The target is a DUF551 domain-containing protein.

Target sequence: MNEWISVTERLPEHEYGESTDVLTVDLYGVMRVLYFDGSNWCWLNGEPLVTIRVAPITHWMSLPNIPGDELTKEV

Starting antibody Fv, numbered sequentially along each chain: VH: EVQLVESGGGLVQPGGSLRLSCAASGFTFKLHDMHWVRQAPGKGLEWVAYINAFIGSTSYADSVKGRFTISADTSKNTAYLQMNSLRAEDTAVYYCARLMRNYKNSGGRALDYWGQGTLVTVSS VL: DIQMTQSPSSLSASVGDRVTITCRASQSVGRWLAWYQQKPGKAPKLLIYSAKRLQSGVPSRFSGSRSGTDFTLTISSLQPEDFATYYCQQDTDENRPTFGQGTKVEIK

In silico complex, binder last:
Amino acid sequence: MNEWISVTERLPEHEYGESTDVLTVDLYGVMRVLYFDGSNWCWLNGEPLVTIRVAPITHWMSLPNIPGDELTKEV
Amino acid sequence: EVQLVESGGGLVQPGGSLRLSCAASGFTFKLHDMHWVRQAPGKGLEWVAYINAFIGSTSYADSVKGRFTISADTSKNTAYLQMNSLRAEDTAVYYCARLMRNYKNSGGRALDYWGQGTLVTVSS
Amino acid sequence: DIQMTQSPSSLSASVGDRVTITCRASQSVGRWLAWYQQKPGKAPKLLIYSAKRLQSGVPSRFSGSRSGTDFTLTISSLQPEDFATYYCQQDTDENRPTFGQGTKVEIK
Repeated sequence: MNEWISVTERLPEHEYGESTDVLTVDLYGVMRVLYFDGSNWCWLNGEPLVTIRVAPITHWMSLPNIPGDELTKEV
Repeated sequence: EVQLVESGGGLVQPGGSLRLSCAASGFTFKLHDMHWVRQAPGKGLEWVAYINAFIGSTSYADSVKGRFTISADTSKNTAYLQMNSLRAEDTAVYYCARLMRNYKNSGGRALDYWGQGTLVTVSS
Repeated sequence: DIQMTQSPSSLSASVGDRVTITCRASQSVGRWLAWYQQKPGKAPKLLIYSAKRLQSGVPSRFSGSRSGTDFTLTISSLQPEDFATYYCQQDTDENRPTFGQGTKVEIK
């Protein structure tokens, strides 16, 4: 069962400077897939969020694992 | 365990043809892009081509476009590089390599496993 | 195509030295940069992907960093087995992959 984790409670583990990719939500309910680099929330291409237009990220949770080998059977 | 084994290298005259094979095992072949990368004697690495076996899309370096064809047979877990109109500058060790897949949402685009390489020599 | 320029082309260092190799992209590649190690007569081996992420099984003395289009590979304490040539490579989804020209690390 996935639960939202408050950024004030804890941040995603970022050993070696970057977390895994996670689902985030901001104060206005906008969800994004981002990672944390120890200082900033970042887009998956490595660019930090532009803070002037972005509401604070308030919560995050782990993403589900990607689909396994069953993709090859549905093609 | 992941294995990639290249074969089909050898000595060929300019203008000739060879087909390289890359036999894959230990992973779900169709879910990984397969690349060919070559290295001329004493030189650096040069990307040659890739194939996405899931949708069949391909891409080639300008130096080989029109002469080389990458393909895959997913029933045999094998990628191929058909090399036509070979030139002396195509002399190299040819490696196959797979593109990593991000099962743990760790994000990456890199060649995580490589074969041992097969030597192609184009000489009169 | 995106040009990747490595420096230095070669270096000599002693066991225990901190070694830094740089790679500059001719345009933005985001974080989509990998570092490979190649020993003579062997296939390349992936060390670092996504600029800073350590591949499984790679010793923690290897690390990567990014500042804009400038990337570094650092070996915090050079070991005898680190004698090799190191390559950077970009692979964005909008461009064909390209490698830097390589940096040969020789142990004094």

All structures and binding outcomes here are predictions from modeled complexes, not measurements.

Our model estimates that G to A at position 108 of VH boosts binding. Neither side chain holds a steady contact with the target, but the pose shifts. In CDR-H3, VH Y103 now packs against and hydrogen bonds to target N65, and VH K104 pairs its backbone with that of target D21. Meanwhile, VH T28, L31 and R101 release target D69, T72 and I66, respectively. Alanine is less flexible than glycine, so it may act indirectly by restraining the loop. This design becomes the parent.

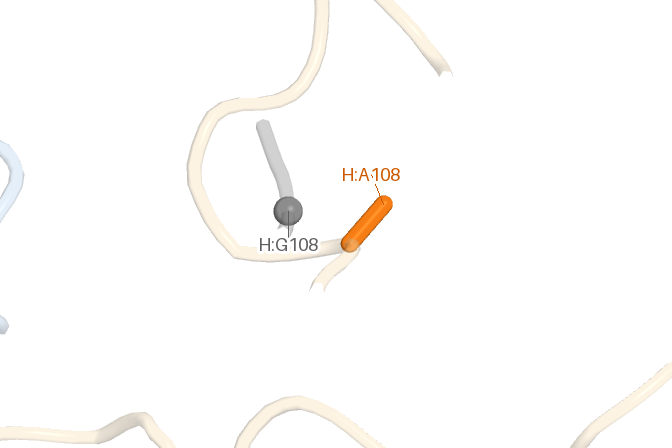
G to A at VH position 108, with no target residue near enough to draw; close-ups show old side chains in gray, new ones in orange and target residues in blue. In every panel, a dashed line is a polar contact in that particular model; only those that persist from model to model count as bonds in the text.

Swapped into the parent together, R to S at VH position 101, G to L at VL position 30 and L to K at VL position 54 sharply impair predicted binding. In the parent, VH R101 hydrogen bonds to the backbone of target L71, VL G30 grazes target N45, and VL L54 rests against target Y16. The design yields no reliable pose, and the damage cannot be assigned to one substitution.

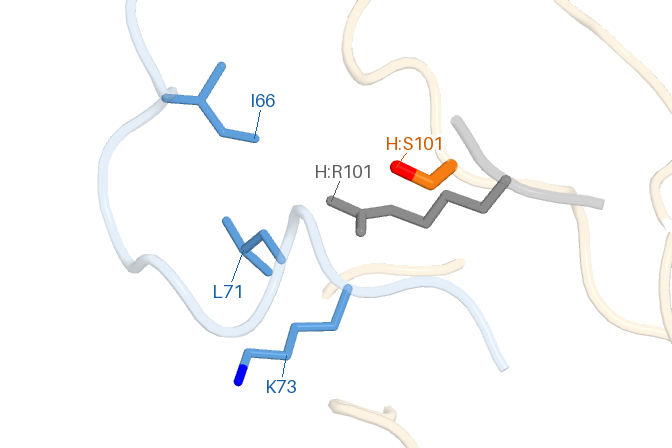
R to S at VH position 101, near target I66, L71 and K73.

The complex bearing K to L at VL position 52 is likely looser than the parent's. This CDR-L2 lysine only brushes target Y16 and G17. Leucine packs against target E18, but neighboring VL R53 loses its hold on target E15 and Y16. Removing a positive charge beside these acidic residues may also contribute, and the parent stays.

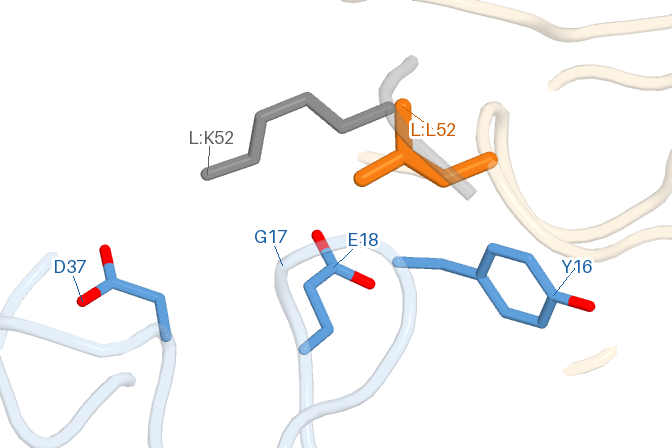
K to L at VL position 52, with target Y16, G17, E18 and D37.

Three VH substitutions, L to I at position 31, Y to R at position 103 and K to R at position 104, together diminish computed binding. The pose shifts, and I31 meets target G68 and T72 instead of L71. Where Y103 touches target N65, I66, T72 and V75, R103 retains only I66. R104 keeps the backbone bond to target D21 and reaches T20, but gives up L63 and N65. VL R53 also leaves target Y16. The thinner CDR-H3 contacts could explain the decline, though no substitution is isolated.

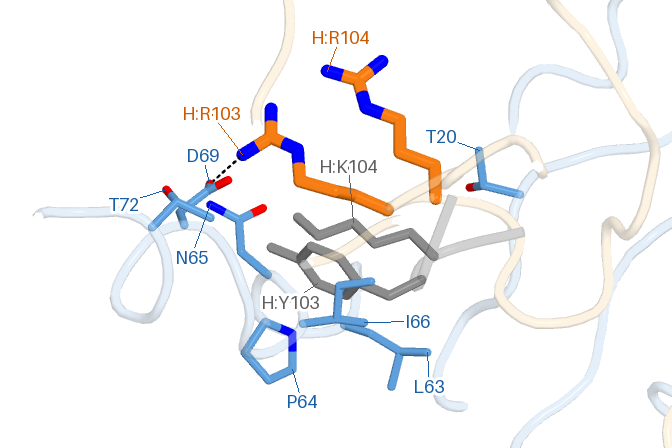
Y to R at VH position 103 and K to R at VH position 104, with target residues including T20, N65 and I66.

Introducing T to L at VH position 28, R to P at VL position 31 and L to W at VL position 54 greatly weakens modeled binding. No dependable pose emerges. In the parent, VH T28 hydrogen bonds to target E74 and VL L54 contacts target Y16. VL R31 forms salt bridges with target E18 and D21, packs on Y35 and G46, and bonds to the backbone of L44 and N45. Proline has neither a charge nor a backbone NH, making it a plausible but unproven culprit.

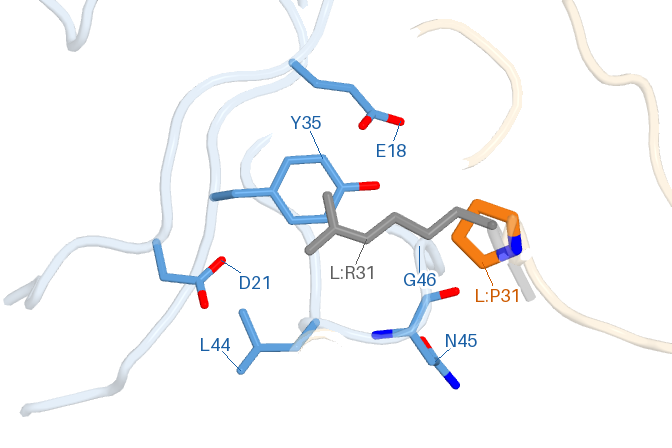
R to P at VL position 31, overlaid on the parent's pose beside target E18, D21, Y35 and L44 to G46.

With Y to Q at VH position 103, the complex is expected to be looser. Glutamine packs on target N65 and bonds to the backbone of I66, but loses the tyrosine's hydrogen bond to N65 and its packing on I66, T72 and V75. As the pose shifts, VH R101 gains contacts with target I66 and P67, while VL S50 and R53 lose hydrogen bonds to target E18 and E15. A broad aromatic ring seems to suit this patch better than the flexible glutamine or the earlier arginine.

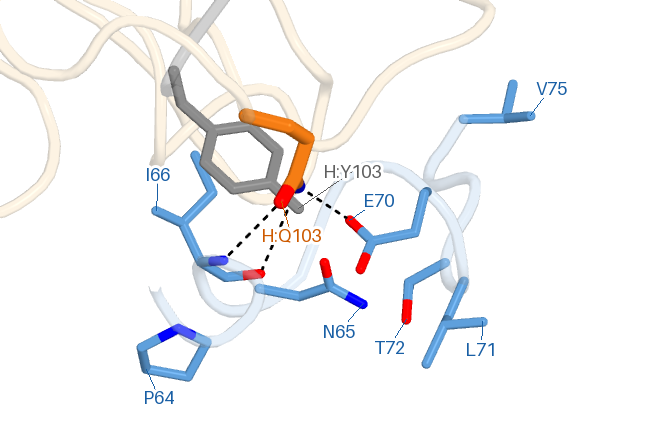
Y to Q at VH position 103, with target residues including N65, I66, T72 and V75.

The model estimates that S to P at VH position 106 reduces binding. Serine hydrogen bonds to target D21 through both backbone and side chain, and packs against target L44. The design has no trustworthy pose, but proline can donate neither bond, which probably accounts for the loss.

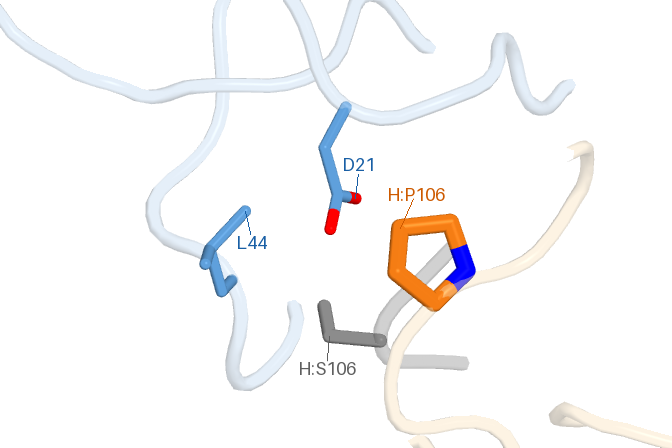
S to P at VH position 106, overlaid on the parent's pose near target D21 and L44.

Placed in the parent, W to Q at VL position 32 impairs predicted binding. The CDR-L1 tryptophan lies against target L44 and N45, whereas glutamine finds no steady partner. Adjacent VL R31 also loses its backbone bond to target N45 and its packing on G46. The large ring therefore appears both to cover the target and to support its neighbor.

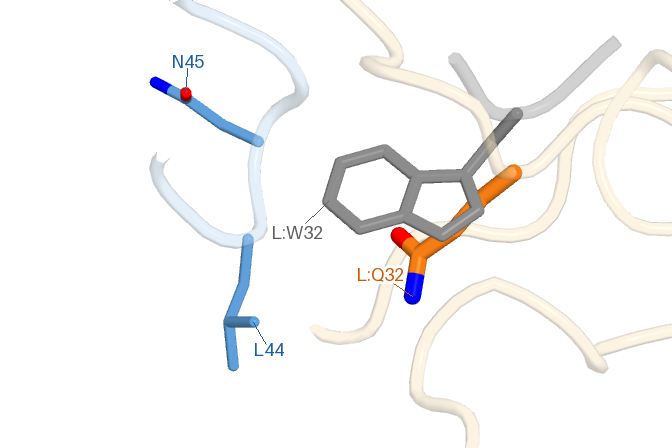
W to Q at VL position 32, beside target L44 and N45.

The design carrying L to F at VH position 31, N to D at VH position 105 and S to V at VL position 50 likely forms a looser complex. In the parent, these residues respectively pack on target L71, skim D21 and hydrogen bond to E18. No convincing pose remains. Aspartate may be repelled by target D21, and valine lacks serine's hydroxyl, but their effects cannot be separated.

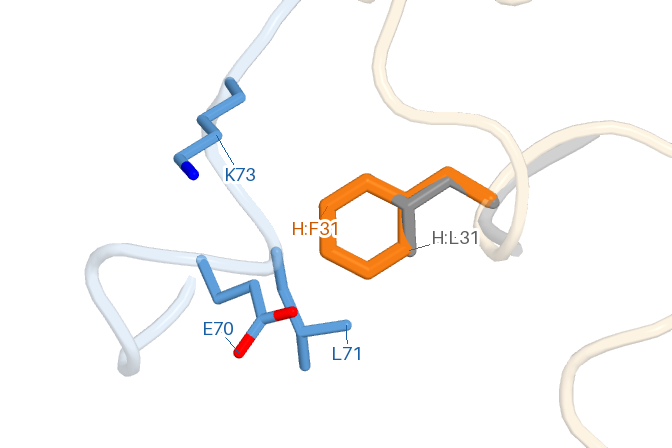
L to F at VH position 31, overlaid on the parent's pose near target E70, L71 and K73.

Our model estimates that R to D at VH position 101 greatly diminishes binding. The pose becomes uncertain, and aspartate cannot replace arginine's hydrogen bond to the backbone of target L71. Together with the earlier serine design, this suggests that the position needs a long, positively charged donor.

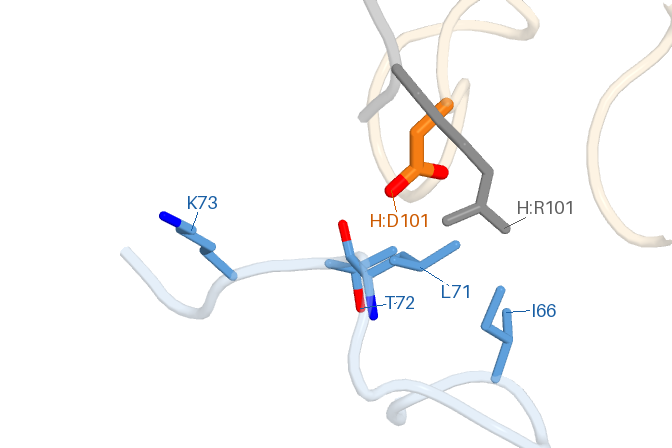
R to D at VH position 101, with target I66, L71, T72 and K73.

Swapped into the parent, L to G at VH position 31 leaves predicted binding about the same. Leucine's packing on target L71 dwindles to a glancing touch, while framework residue VL R66 picks up packing on target G46. The CDR-H1 leucine apparently contributes little, and the parent is retained.

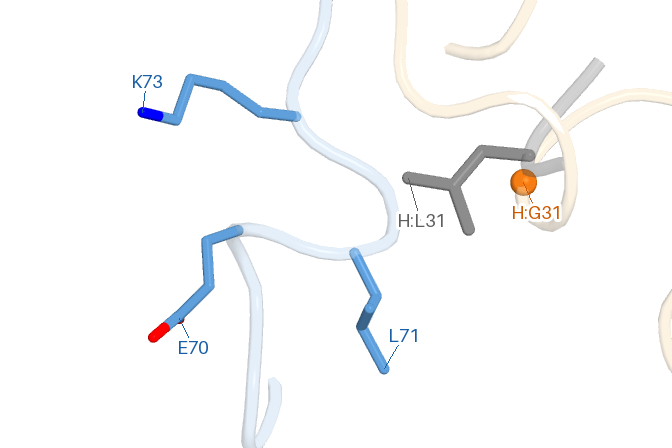
L to G at VH position 31, near target E70, L71 and K73.

The complex bearing S to R at VH position 106, G to R at VL position 30 and R to F at VL position 53 is likely far looser. It has no reliable pose. The substitutions remove the serine hydroxyl that bonds to target D21, add bulk beside target N45, and replace an arginine that bonds to the backbone of target E15 and packs on Y16. Any of these could matter.

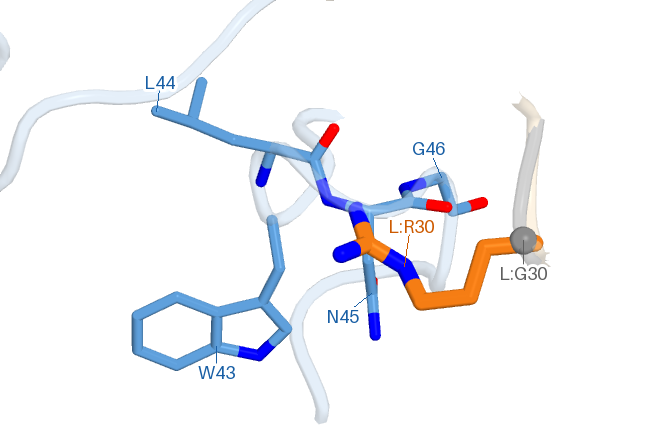
G to R at VL position 30, overlaid on the parent's pose beside target W43, L44, N45 and G46.

N to R at VH position 105 is computed to boost binding. Asparagine scarcely reaches target D21, but arginine forms a salt bridge with target E18, bonds to its backbone and packs against T20. VL R53 also gains packing on E18, although VH Y103 and K104 lose their hydrogen bonds to target N65. A long, positive side chain evidently complements this acidic loop. This design becomes the parent.

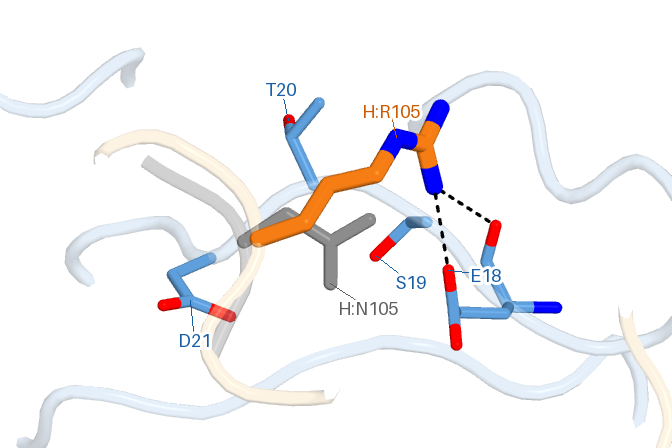
N to R at VH position 105, with target E18, S19, T20 and D21.

In this parent, F to W at VH position 54 barely alters modeled binding. The CDR-H2 phenylalanine packs on target L71, and tryptophan extends that contact to target E70. The extra surface brings no clear benefit, so the parent stays.

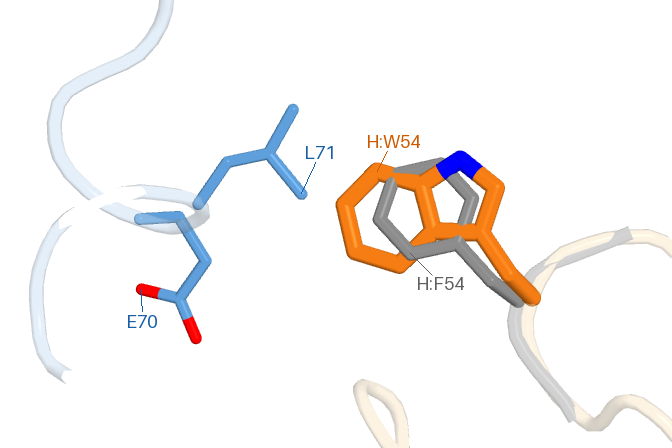
F to W at VH position 54, beside target E70 and L71.

With F to M at VH position 54, K to R at VH position 104 and D to N at VL position 91, the complex is likely tighter. VH M54 lets go of target L71, and VL position 91 has no steady contact before or after. VH R104 keeps the backbone pairing with target D21, trades packing on V75 for T20, and hydrogen bonds to N65 and the backbone of L63. VH Y103 regains its bond to target N65. Arginine is an appealing explanation, but it is never tested alone and also appears in an earlier, weaker design. All three substitutions pass into the new parent.

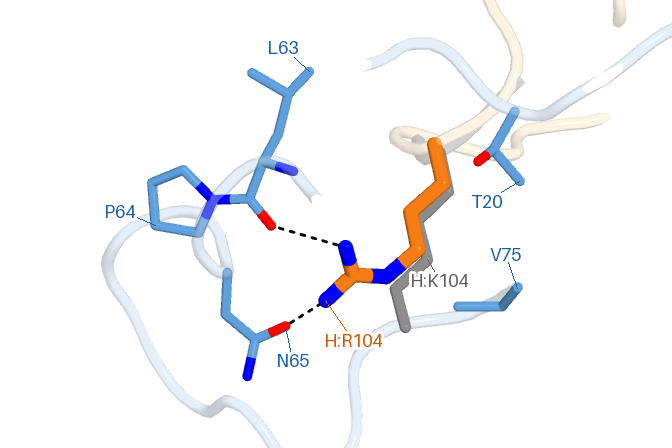
K to R at VH position 104, with target T20, L63, P64, N65 and V75.

The model estimates that N to T at VL position 95 sharply diminishes binding. Neither residue steadily contacts the target from this CDR-L3 position. VL R53 loses its salt bridge with target E18, but the contacts do not explain so large a drop. The parent is kept.

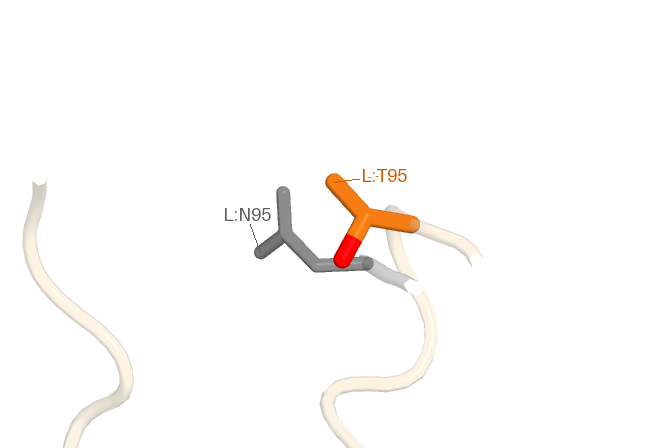
N to T at VL position 95, with no target residue near enough to draw.

The best design thus carries F to M at position 54, K to R at 104, N to R at 105 and G to A at 108 in VH, plus D to N at 91 in VL. It is predicted to bind far better than the start, with moderate confidence in its interface.

Its sequence is: VH: EVQLVESGGGLVQPGGSLRLSCAASGFTFKLHDMHWVRQAPGKGLEWVAYINAMIGSTSYADSVKGRFTISADTSKNTAYLQMNSLRAEDTAVYYCARLMRNYRRSGARALDYWGQGTLVTVSS VL: DIQMTQSPSSLSASVGDRVTITCRASQSVGRWLAWYQQKPGKAPKLLIYSAKRLQSGVPSRFSGSRSGTDFTLTISSLQPEDFATYYCQQNTDENRPTFGQGTKVEIK

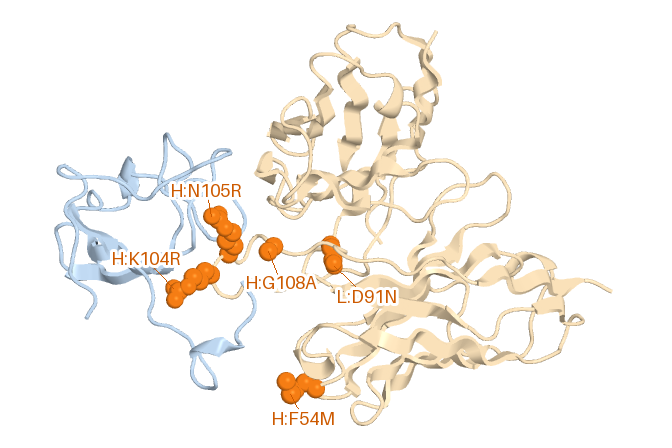
The final complex, with the target in pale blue, the binder in pale orange and side chains that differ from the start as orange spheres.

The predictions favor long, positive side chains facing the target's acidic loops: VH R105 at E18, VL R31 at E18 and D21, VL R53 at E15 and E18, and VL R66 at E47. Small hydroxyl side chains complete this network, with VH S106 at target D21 and VL S50 at target E18, while VH R104 links target D21 to L63 and N65. Aromatic rings are preferred at VH 103, against target I66 and V75, and at VL 32, against target L44 and N45. Packing on target L71 from VH 31 or 54 appears dispensable.

The models argue against aspartate at VH 101, proline at VH 106, leucine at VL 52 and glutamine in place of either key aromatic ring. They also favor alanine at VH 108 and asparagine at VL 95, so positions without direct contacts deserve care too.